Target, a UBX domain-containing protein from Perkinsus: MSEAERLERETQWLRAMVDRETREVQDQEYLESLKADREREAQKQKREEEISDAAAKYVILKSSMKRKRESLPPEPEKGTPGRVEVAARLFNGKRVQRAFLDSEPVSDLYDWMDSELFNDHDRAAAATADDGVQDFTEADLNYRLVSRMPRRVFEREDKSMKDAGIENQIVLAAERIR

Starting minibinder: SVRLSPETKERLMKRLRKILRRDYRGLRQMLKAAKARGDKAGQAIVRMMIRMLLDGAEKIAEEIQAA

Co-folded model of the target and the binder:
């Protein structure tokens, strides 16, 4: 075998190897692109599902808050025996106020506060949202009502406001549970 | 009077949530398509359909909870 014939075969073999390597890189880049496209589409679909699920939860929550407010007994008039005037601060510092009978359960106080927290959020967001769907969730109802000086925590429970020590006038704040 | 058990109410609410999620997603896609083609009349119609869907779902949820 001549030296010239050996060099020609080695050159052809090197060209074939380079061509194979080039094709392998191109194939790998194509597969990486397909994988990236599938991942992007999956993430887009997941985000759309989350948006739609949040909207469904919000509408159901809104219905529940309306029912809580409508189920409250009417406010007692001034001078009614056992009347309690409750002032409460929302998470943003806004103050809301309502009268109750001290015979009502503490859960009525929480039903009122749940509806006030929701309504305040819903009003603020209606000014900015296209379809009125907001990010208020059931997690925003995870709070306790507390008084100051001395600090007292009132639990969600069926015992009456009187039995919980709520009488005449009280000032409360909503505090998120961590 | 109590006609529906709490378990039945929860099952119906879960089904309502699934239907609402599906239909709201469909209407969002229609609104996006109308925006992309510049169809302002179509956008107004789809926004009305979204409001009707959400209002109807709220009423159904109230009825389930009251039953």
């Amino acid at each position: 075998m001549s030296e010239a014939e050996r060099l020609e075969r080695e050159t052809q073999w090197l060209r074939a190897m380079v061509d194979r390597e080039t094709r392998e890189v191109q194939d790998q880049e194509y597969l990486e692109s397909l994988k990236a496209d599938r991942e992007r589409e999956a993430q887009k679909q997941k985000r759309e599902e989350e948006i739609s699920d949040a909207a469904a939860k919000y509408v159901i929550l809104k219905s529940s808050m309306k029912r809580k407010r409508e189920s409250l007994p009417p406010e007692p008039e001034k001078g009614t025996p056992g009347r309690v005037e409750v002032a409460a601060r929302l998470f943003n510092g806004k103050r809301v106020q309502r009268a109750f009978l001290d015979s009502e359960p503490v859960s009525d106080l929480y039903d009122w506060m749940d509806s006030e927290l929701f309504n305040d959020h819903d009003r603020a967001a209606a000014a900015t949202a296209d379809d009125g769907v907001q990010d208020f969730t059931e997690a925003d109802l995870n709070y306790r009502l507390v008084s100051r000086m001395p600090r007292r925590v009132f639990e969600r429970e069926d015992k009456s406001m009187k039995d919980a020590g709520i009488e005449n006038q009280i000032v409360l704040a909503a505090e998120r549970i961590r | 009077s109590v006609r529906l058990s709490p378990e039945t109410k929860e099952r119906l609410m879960k089904r309502l949530r699934k239907i609402l999620r599906r239909d709201y997603r469909g209407l969002r896609q229609m609104l996006k398509a109308a925006k992309a083609r510049g169809d302002k009349a179509g956008q107004a119609i789809v926004r009305m359909m979204i409001r009707m869907l959400l209002d109807g779902a709220e009423k159904i949820a109230e009825e389930i909870q009251a039953a």

All structures and binding outcomes here come from computation, not experiment.

## Round 1: positions 54 and 58

Replacing the binder's leucine 54 with phenylalanine and glutamate 58 with arginine is predicted to weaken binding relative to the parent, here the starting design. Neither version settles into a reliable pose, so contacts cannot explain the difference. Both replacements are dropped.

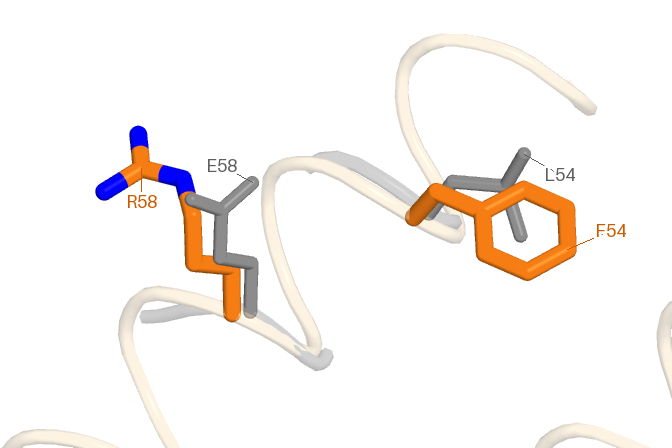
Leucine 54 to phenylalanine and glutamate 58 to arginine, with old side chains gray and new ones orange; no target residue (blue in close-ups) is near enough to draw. The close-ups each come from a single predicted structure, whose polar contacts are dashed; the text follows the consensus of the predictions, so the two can differ.

## Round 2: positions 21 and 25

Computationally, the binder carrying arginine 21 to glutamine and arginine 25 to proline binds far better than the parent. A credible pose emerges, with these first-helix residues against the target's Ser52 and Glu48, respectively. Shorter, uncharged side chains may allow a closer approach, though neither replacement can be credited alone. This becomes the parent.

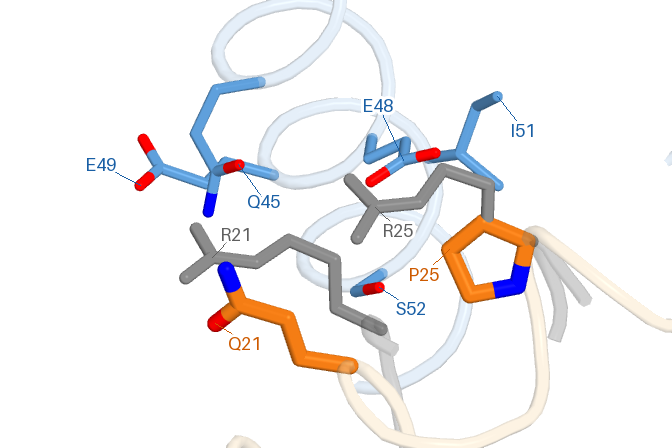
Arginine 21 to glutamine and arginine 25 to proline, overlaid on the new pose near target Glu48, Ile51 and Ser52.

## Round 3: position 20

With leucine 20 to arginine installed, the binder is expected to match the parent. Leu20 packs against the target's Ala55 and Ala56, whereas Arg20, in a different pose, lies against Trp13 and forms a salt bridge with Glu10. The tie therefore doesn't show that the alanine patch accepts a charge. Leu20 stays.

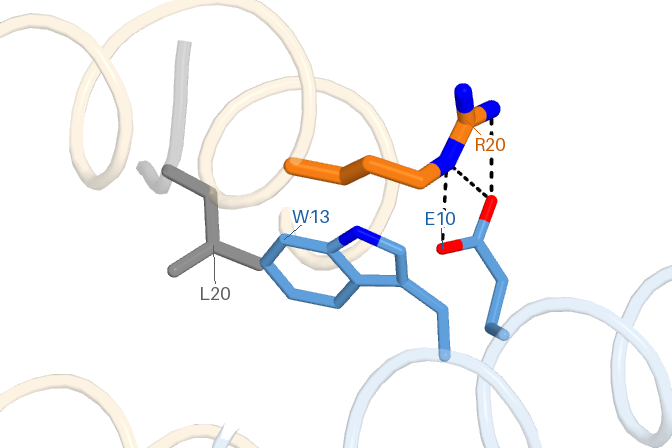
Leucine 20 to arginine, overlaid on the new pose beside target Glu10 and Trp13.

## Round 4: position 62

The glutamate 62 to lysine variant associates less readily than the parent in the model. Glu62, on the second helix, forms a salt bridge with the target's Lys66. Lys62 finds no stable partner and the pose changes, plausibly because an attraction has become a repulsion. Glu62 stays.

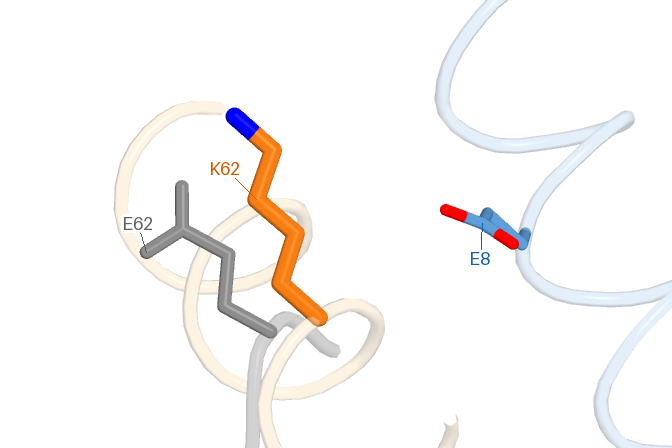
Glutamate 62 to lysine, overlaid on the new pose near target Glu8.

## Round 5: position 61

Alanine 61 to valine has a predicted effect of sharply impairing binding. Ala61 nestles against the target's Val59 and Ile60, while valine only grazes Val59 and Ser63. The binder's Met13 and Leu16 lose Ile60, and Pro25 loses Glu48, despite new contacts elsewhere. The branched side chain probably props the helices apart, and it is discarded.

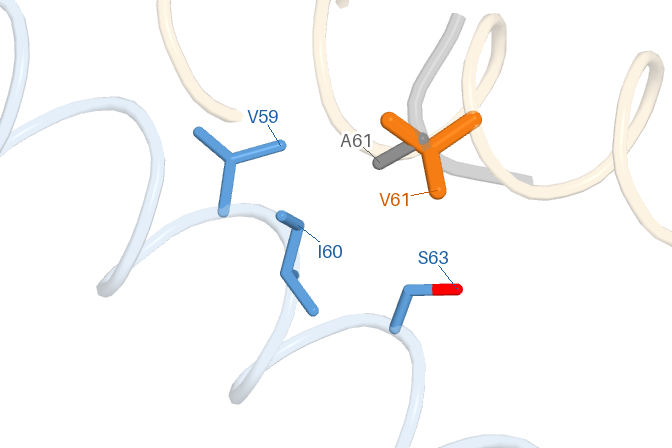
Alanine 61 to valine beside target Val59, Ile60 and Ser63.

## Round 6: position 31

Leucine 31 to aspartate is predicted to make the binder more potent than the parent. Leu31 only brushes the target's Ala129 and Asp131, and Asp31 makes no lasting contact. Elsewhere, binder Leu16 gains target Val59 and binder Gln65 gains packing on Ser63, while binder Lys35 loses its salt bridge to Asp130. The benefit looks indirect, perhaps from a small shift in seating. This is the new parent.

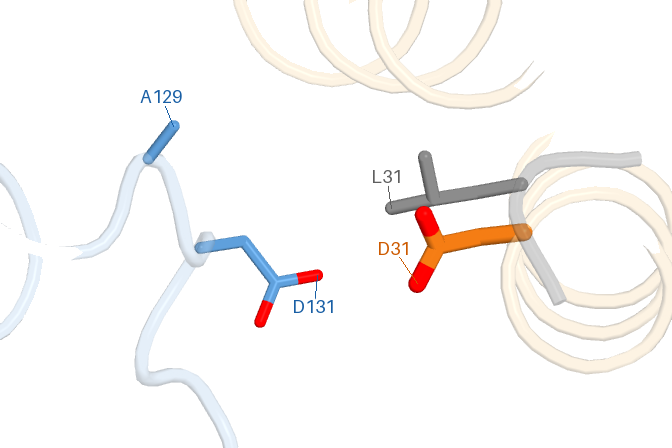
Leucine 31 to aspartate near target Ala129 and Asp131.

## Round 7: position 51

In the computation, arginine 51 to tyrosine compares unfavorably with the parent. Neither side chain steadily touches the target, so the cost seems indirect. Although some packing is gained, the binder's Leu16 and Arg28 come away from the target's Val59 and Ile51, and binder Arg47 loses its hydrogen bond to the Thr128 backbone. Arg51 stays.

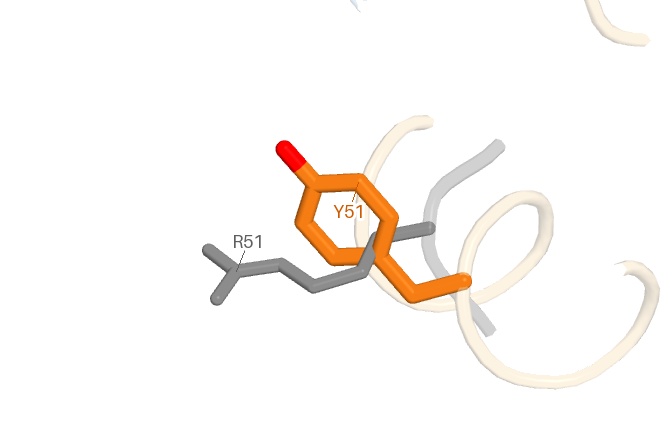
Arginine 51 to tyrosine, with no target residue near enough to draw.

## Round 8: positions 51 and 62

With arginine 51 to tyrosine and glutamate 62 to serine, the binder is expected to be far inferior. The salt bridge to target Lys66 disappears and the pose changes, with Tyr51 packing against the target's Arg15 and Val18 and hydrogen bonding to Asp19 and Thr22. Tyrosine alone costs less, which suggests that losing Glu62 adds to the damage. Neither is kept.

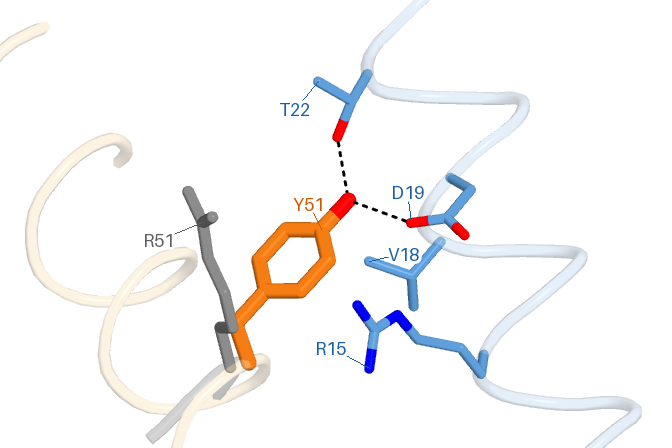
Arginine 51 to tyrosine, overlaid on the new pose among target Arg15, Val18, Asp19 and Thr22.

## Round 9: positions 51 and 65

The variant combining arginine 51 to tyrosine with glutamine 65 to leucine is modelled to associate less readily than the parent. Gln65 hydrogen bonds to the target's Ser63 and the backbones of Ile60 and Ser64. Leucine still packs there, but its side chain cannot make those bonds. Since Tyr51 is already a setback alone, leucine's share is unclear. The parent stands.

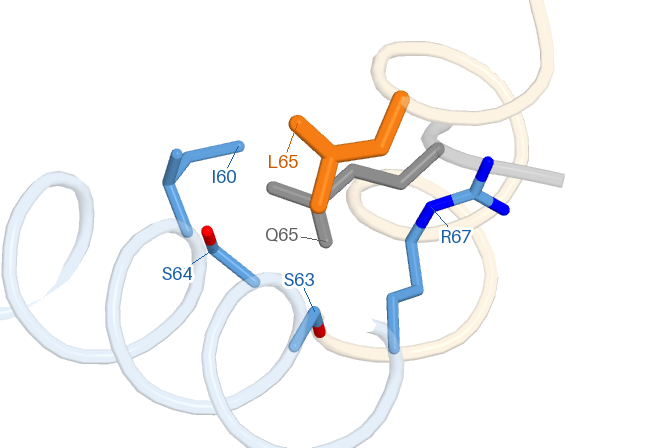
Glutamine 65 to leucine beside target Ile60, Ser63, Ser64 and Arg67.

## Round 10: positions 31 and 62

Pairing aspartate 31 to leucine with glutamate 62 to serine greatly impairs predicted binding. Neither new residue holds a target contact, and the pose changes. The reversion undoes round 6, and serine is uncharged and too short to replace the bridge to target Lys66, so both probably contribute. Neither is kept.

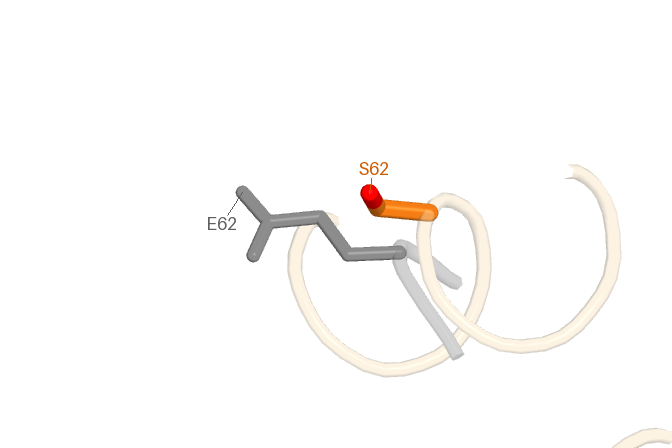
Glutamate 62 to serine, overlaid on the new pose, with no target residue near enough to draw.

## Round 11: positions 20 and 21

Leucine 20 to aspartate plus glutamine 21 to tyrosine is predicted to leave the binder much less potent. The parent's residues cover the target's Ala55, Ala56 and Ser52, but the variant has no dependable pose. Burying a charge against alanines could be responsible, as could crowding Ser52 with a ring. Both are dropped.

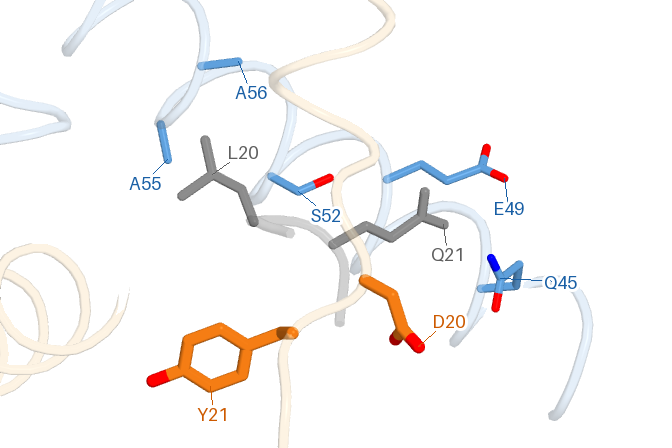
Leucine 20 to aspartate and glutamine 21 to tyrosine, laid onto the parent's pose near target Ser52, Ala55 and Ala56.

## Round 12: positions 47 and 65

Computationally, arginine 47 to tryptophan with glutamine 65 to aspartate binds comparably to the parent. Arg47's hydrogen bonds to the target backbone at Thr128 and Ala129 give way to tryptophan packing against Ala126, Ala129 and Asp130. Asp65 keeps only packing on target Ser63. The broad ring may offset the lost bonds, or those bonds may matter little. The parent is unchanged.

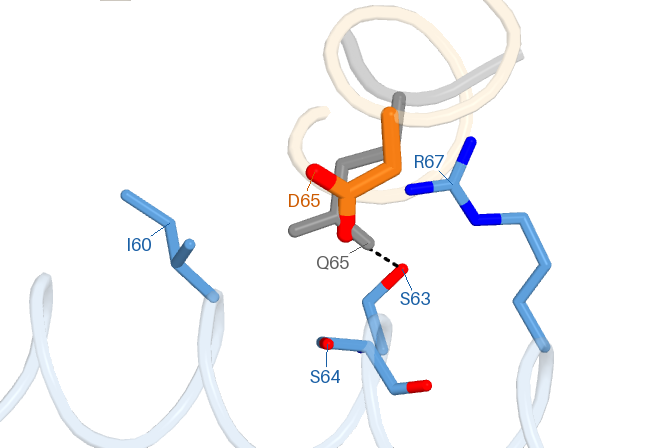
Glutamine 65 to aspartate beside target Ile60, Ser63, Ser64 and Arg67.

## Round 13: positions 25 and 57

With proline 25 to arginine and alanine 57 to methionine, the model expects a far inferior binder. Pro25 rests on the target's Glu48 and Ile51, and Ala57 on Val59, whereas the variant finds no convincing pose. Both replacements lengthen compact side chains, so either could obstruct the fit. Neither is retained.

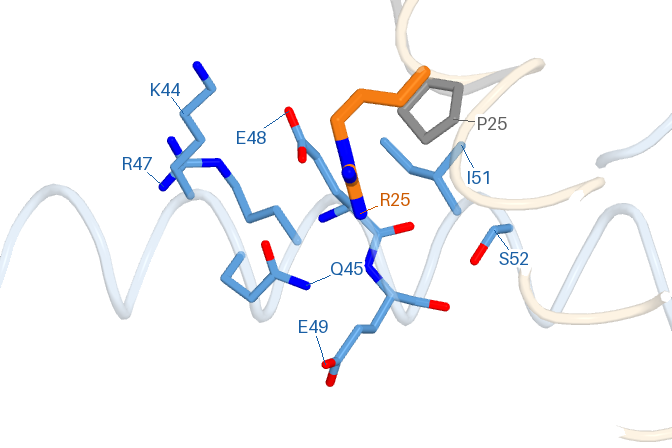
Proline 25 to arginine, laid onto the parent's pose near target Glu48, Ile51 and Ser52.

## Round 14: position 57

The alanine 57 to serine variant is predicted to associate less readily than the parent. Serine's polar hydroxyl probably suits the target's Val59 poorly, and that contact becomes marginal. Binder Leu16 also loses Val59, and binder Arg28 loses Ile51. Target Lys62 swaps its salt bridge from binder Glu58 to Asp55 and sits near the like-charged binder Arg51. Ala57 stays.

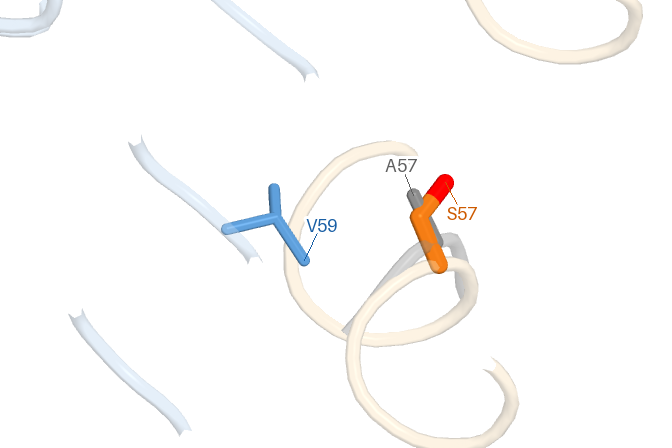
Alanine 57 to serine beside target Val59.

## Round 15: position 17

Arginine 17 to histidine leaves predicted binding about where it is. Arg17 scarcely reaches the target's Asp53, while histidine hydrogen bonds to it and packs against Ala56. However, the binder's Leu16 and Leu54 lose Val59, and Arg28 loses Ile51, which may cancel the local gain. The parent stands.

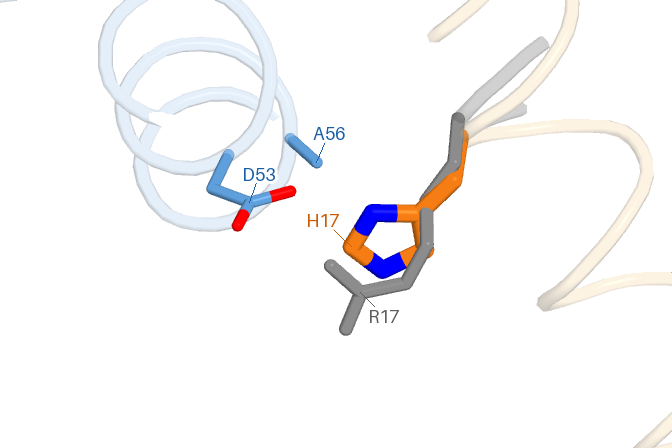
Arginine 17 to histidine beside target Asp53 and Ala56.

## Round 16: position 28

Arginine 28 to glutamate is expected to render the binder far less potent. Arg28 packs against the target's Ile51, and with glutamate no reliable pose remains. The shorter side chain may lose that packing, and its charge may be repelled by this acidic part of the target. Arg28 stays.

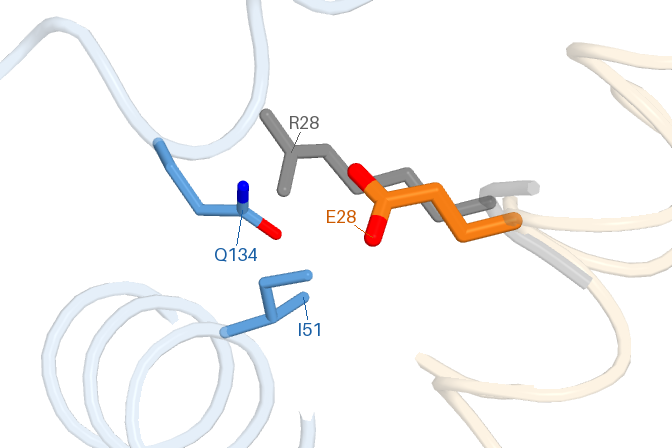
Arginine 28 to glutamate near target Ile51 and Gln134.

## Round 17: positions 50 and 65

In the model, isoleucine 50 to valine with glutamine 65 to lysine binds far worse than the parent. Ile50's packing on target Asp131 and Gln65's hydrogen bonds vanish. In a different pose, Val50 meets the target's Val18 and Lys65 pairs with Glu8. Lysine may be unwelcome near target Lys66 and Arg67, but its effect cannot be separated from valine's. Both are dropped.

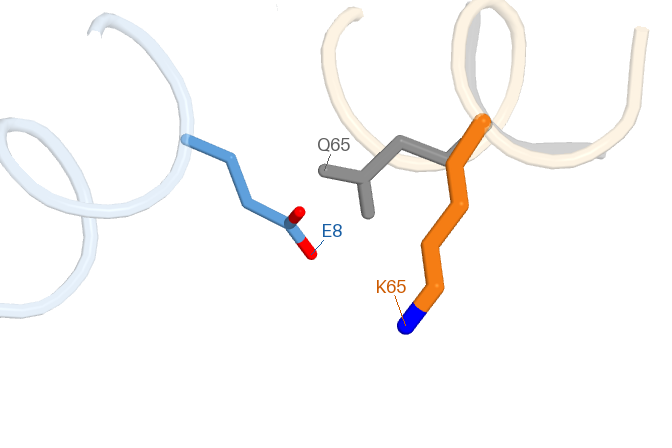
Glutamine 65 to lysine, overlaid on the new pose beside target Glu8.

## The overall picture

The best design comes from round 6, carrying Gln21, Pro25 and Asp31, and is predicted to bind far better than the start.

Final sequence: SVRLSPETKERLMKRLRKILQRDYPGLRQMDKAAKARGDKAGQAIVRMMIRMLLDGAEKIAEEIQAA

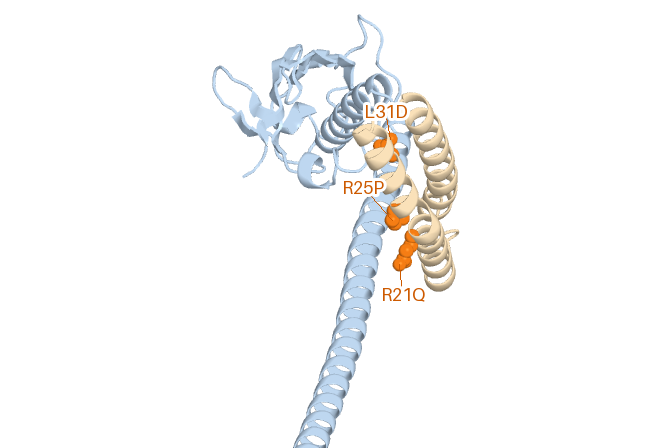
The final complex, with the target pale blue, the binder pale orange and side chains that differ from the start as orange spheres.

The predictions favor a nonpolar center over the target's Ala55, Ala56, Val59 and Ile60, supplied by binder Met13, Leu16, Leu20, Leu54, Ala57 and Ala61. Alanine does best among the residues tried at 57 and 61, so avoid polarity at the former and bulk at the latter.

Toward the target's Glu48, Ile51 and Ser52, they favor the binder's uncharged Gln21 and Pro25 as a pair, with arginine rather than glutamate at 28. Binder Tyr24 packs here too and hydrogen bonds to target Asp131, though it is never varied.

At the other end, the favored arrangement has acidic binder residues at 58 and 62 facing the target's Lys62 and Lys66, and every variant lacking Glu62 fares worse. The binder's Arg47 and Gln65 add hydrogen bonds but seem replaceable together. Even positions without steady target contact count, with the predictions preferring aspartate to leucine at binder position 31 and arginine to tyrosine at 51.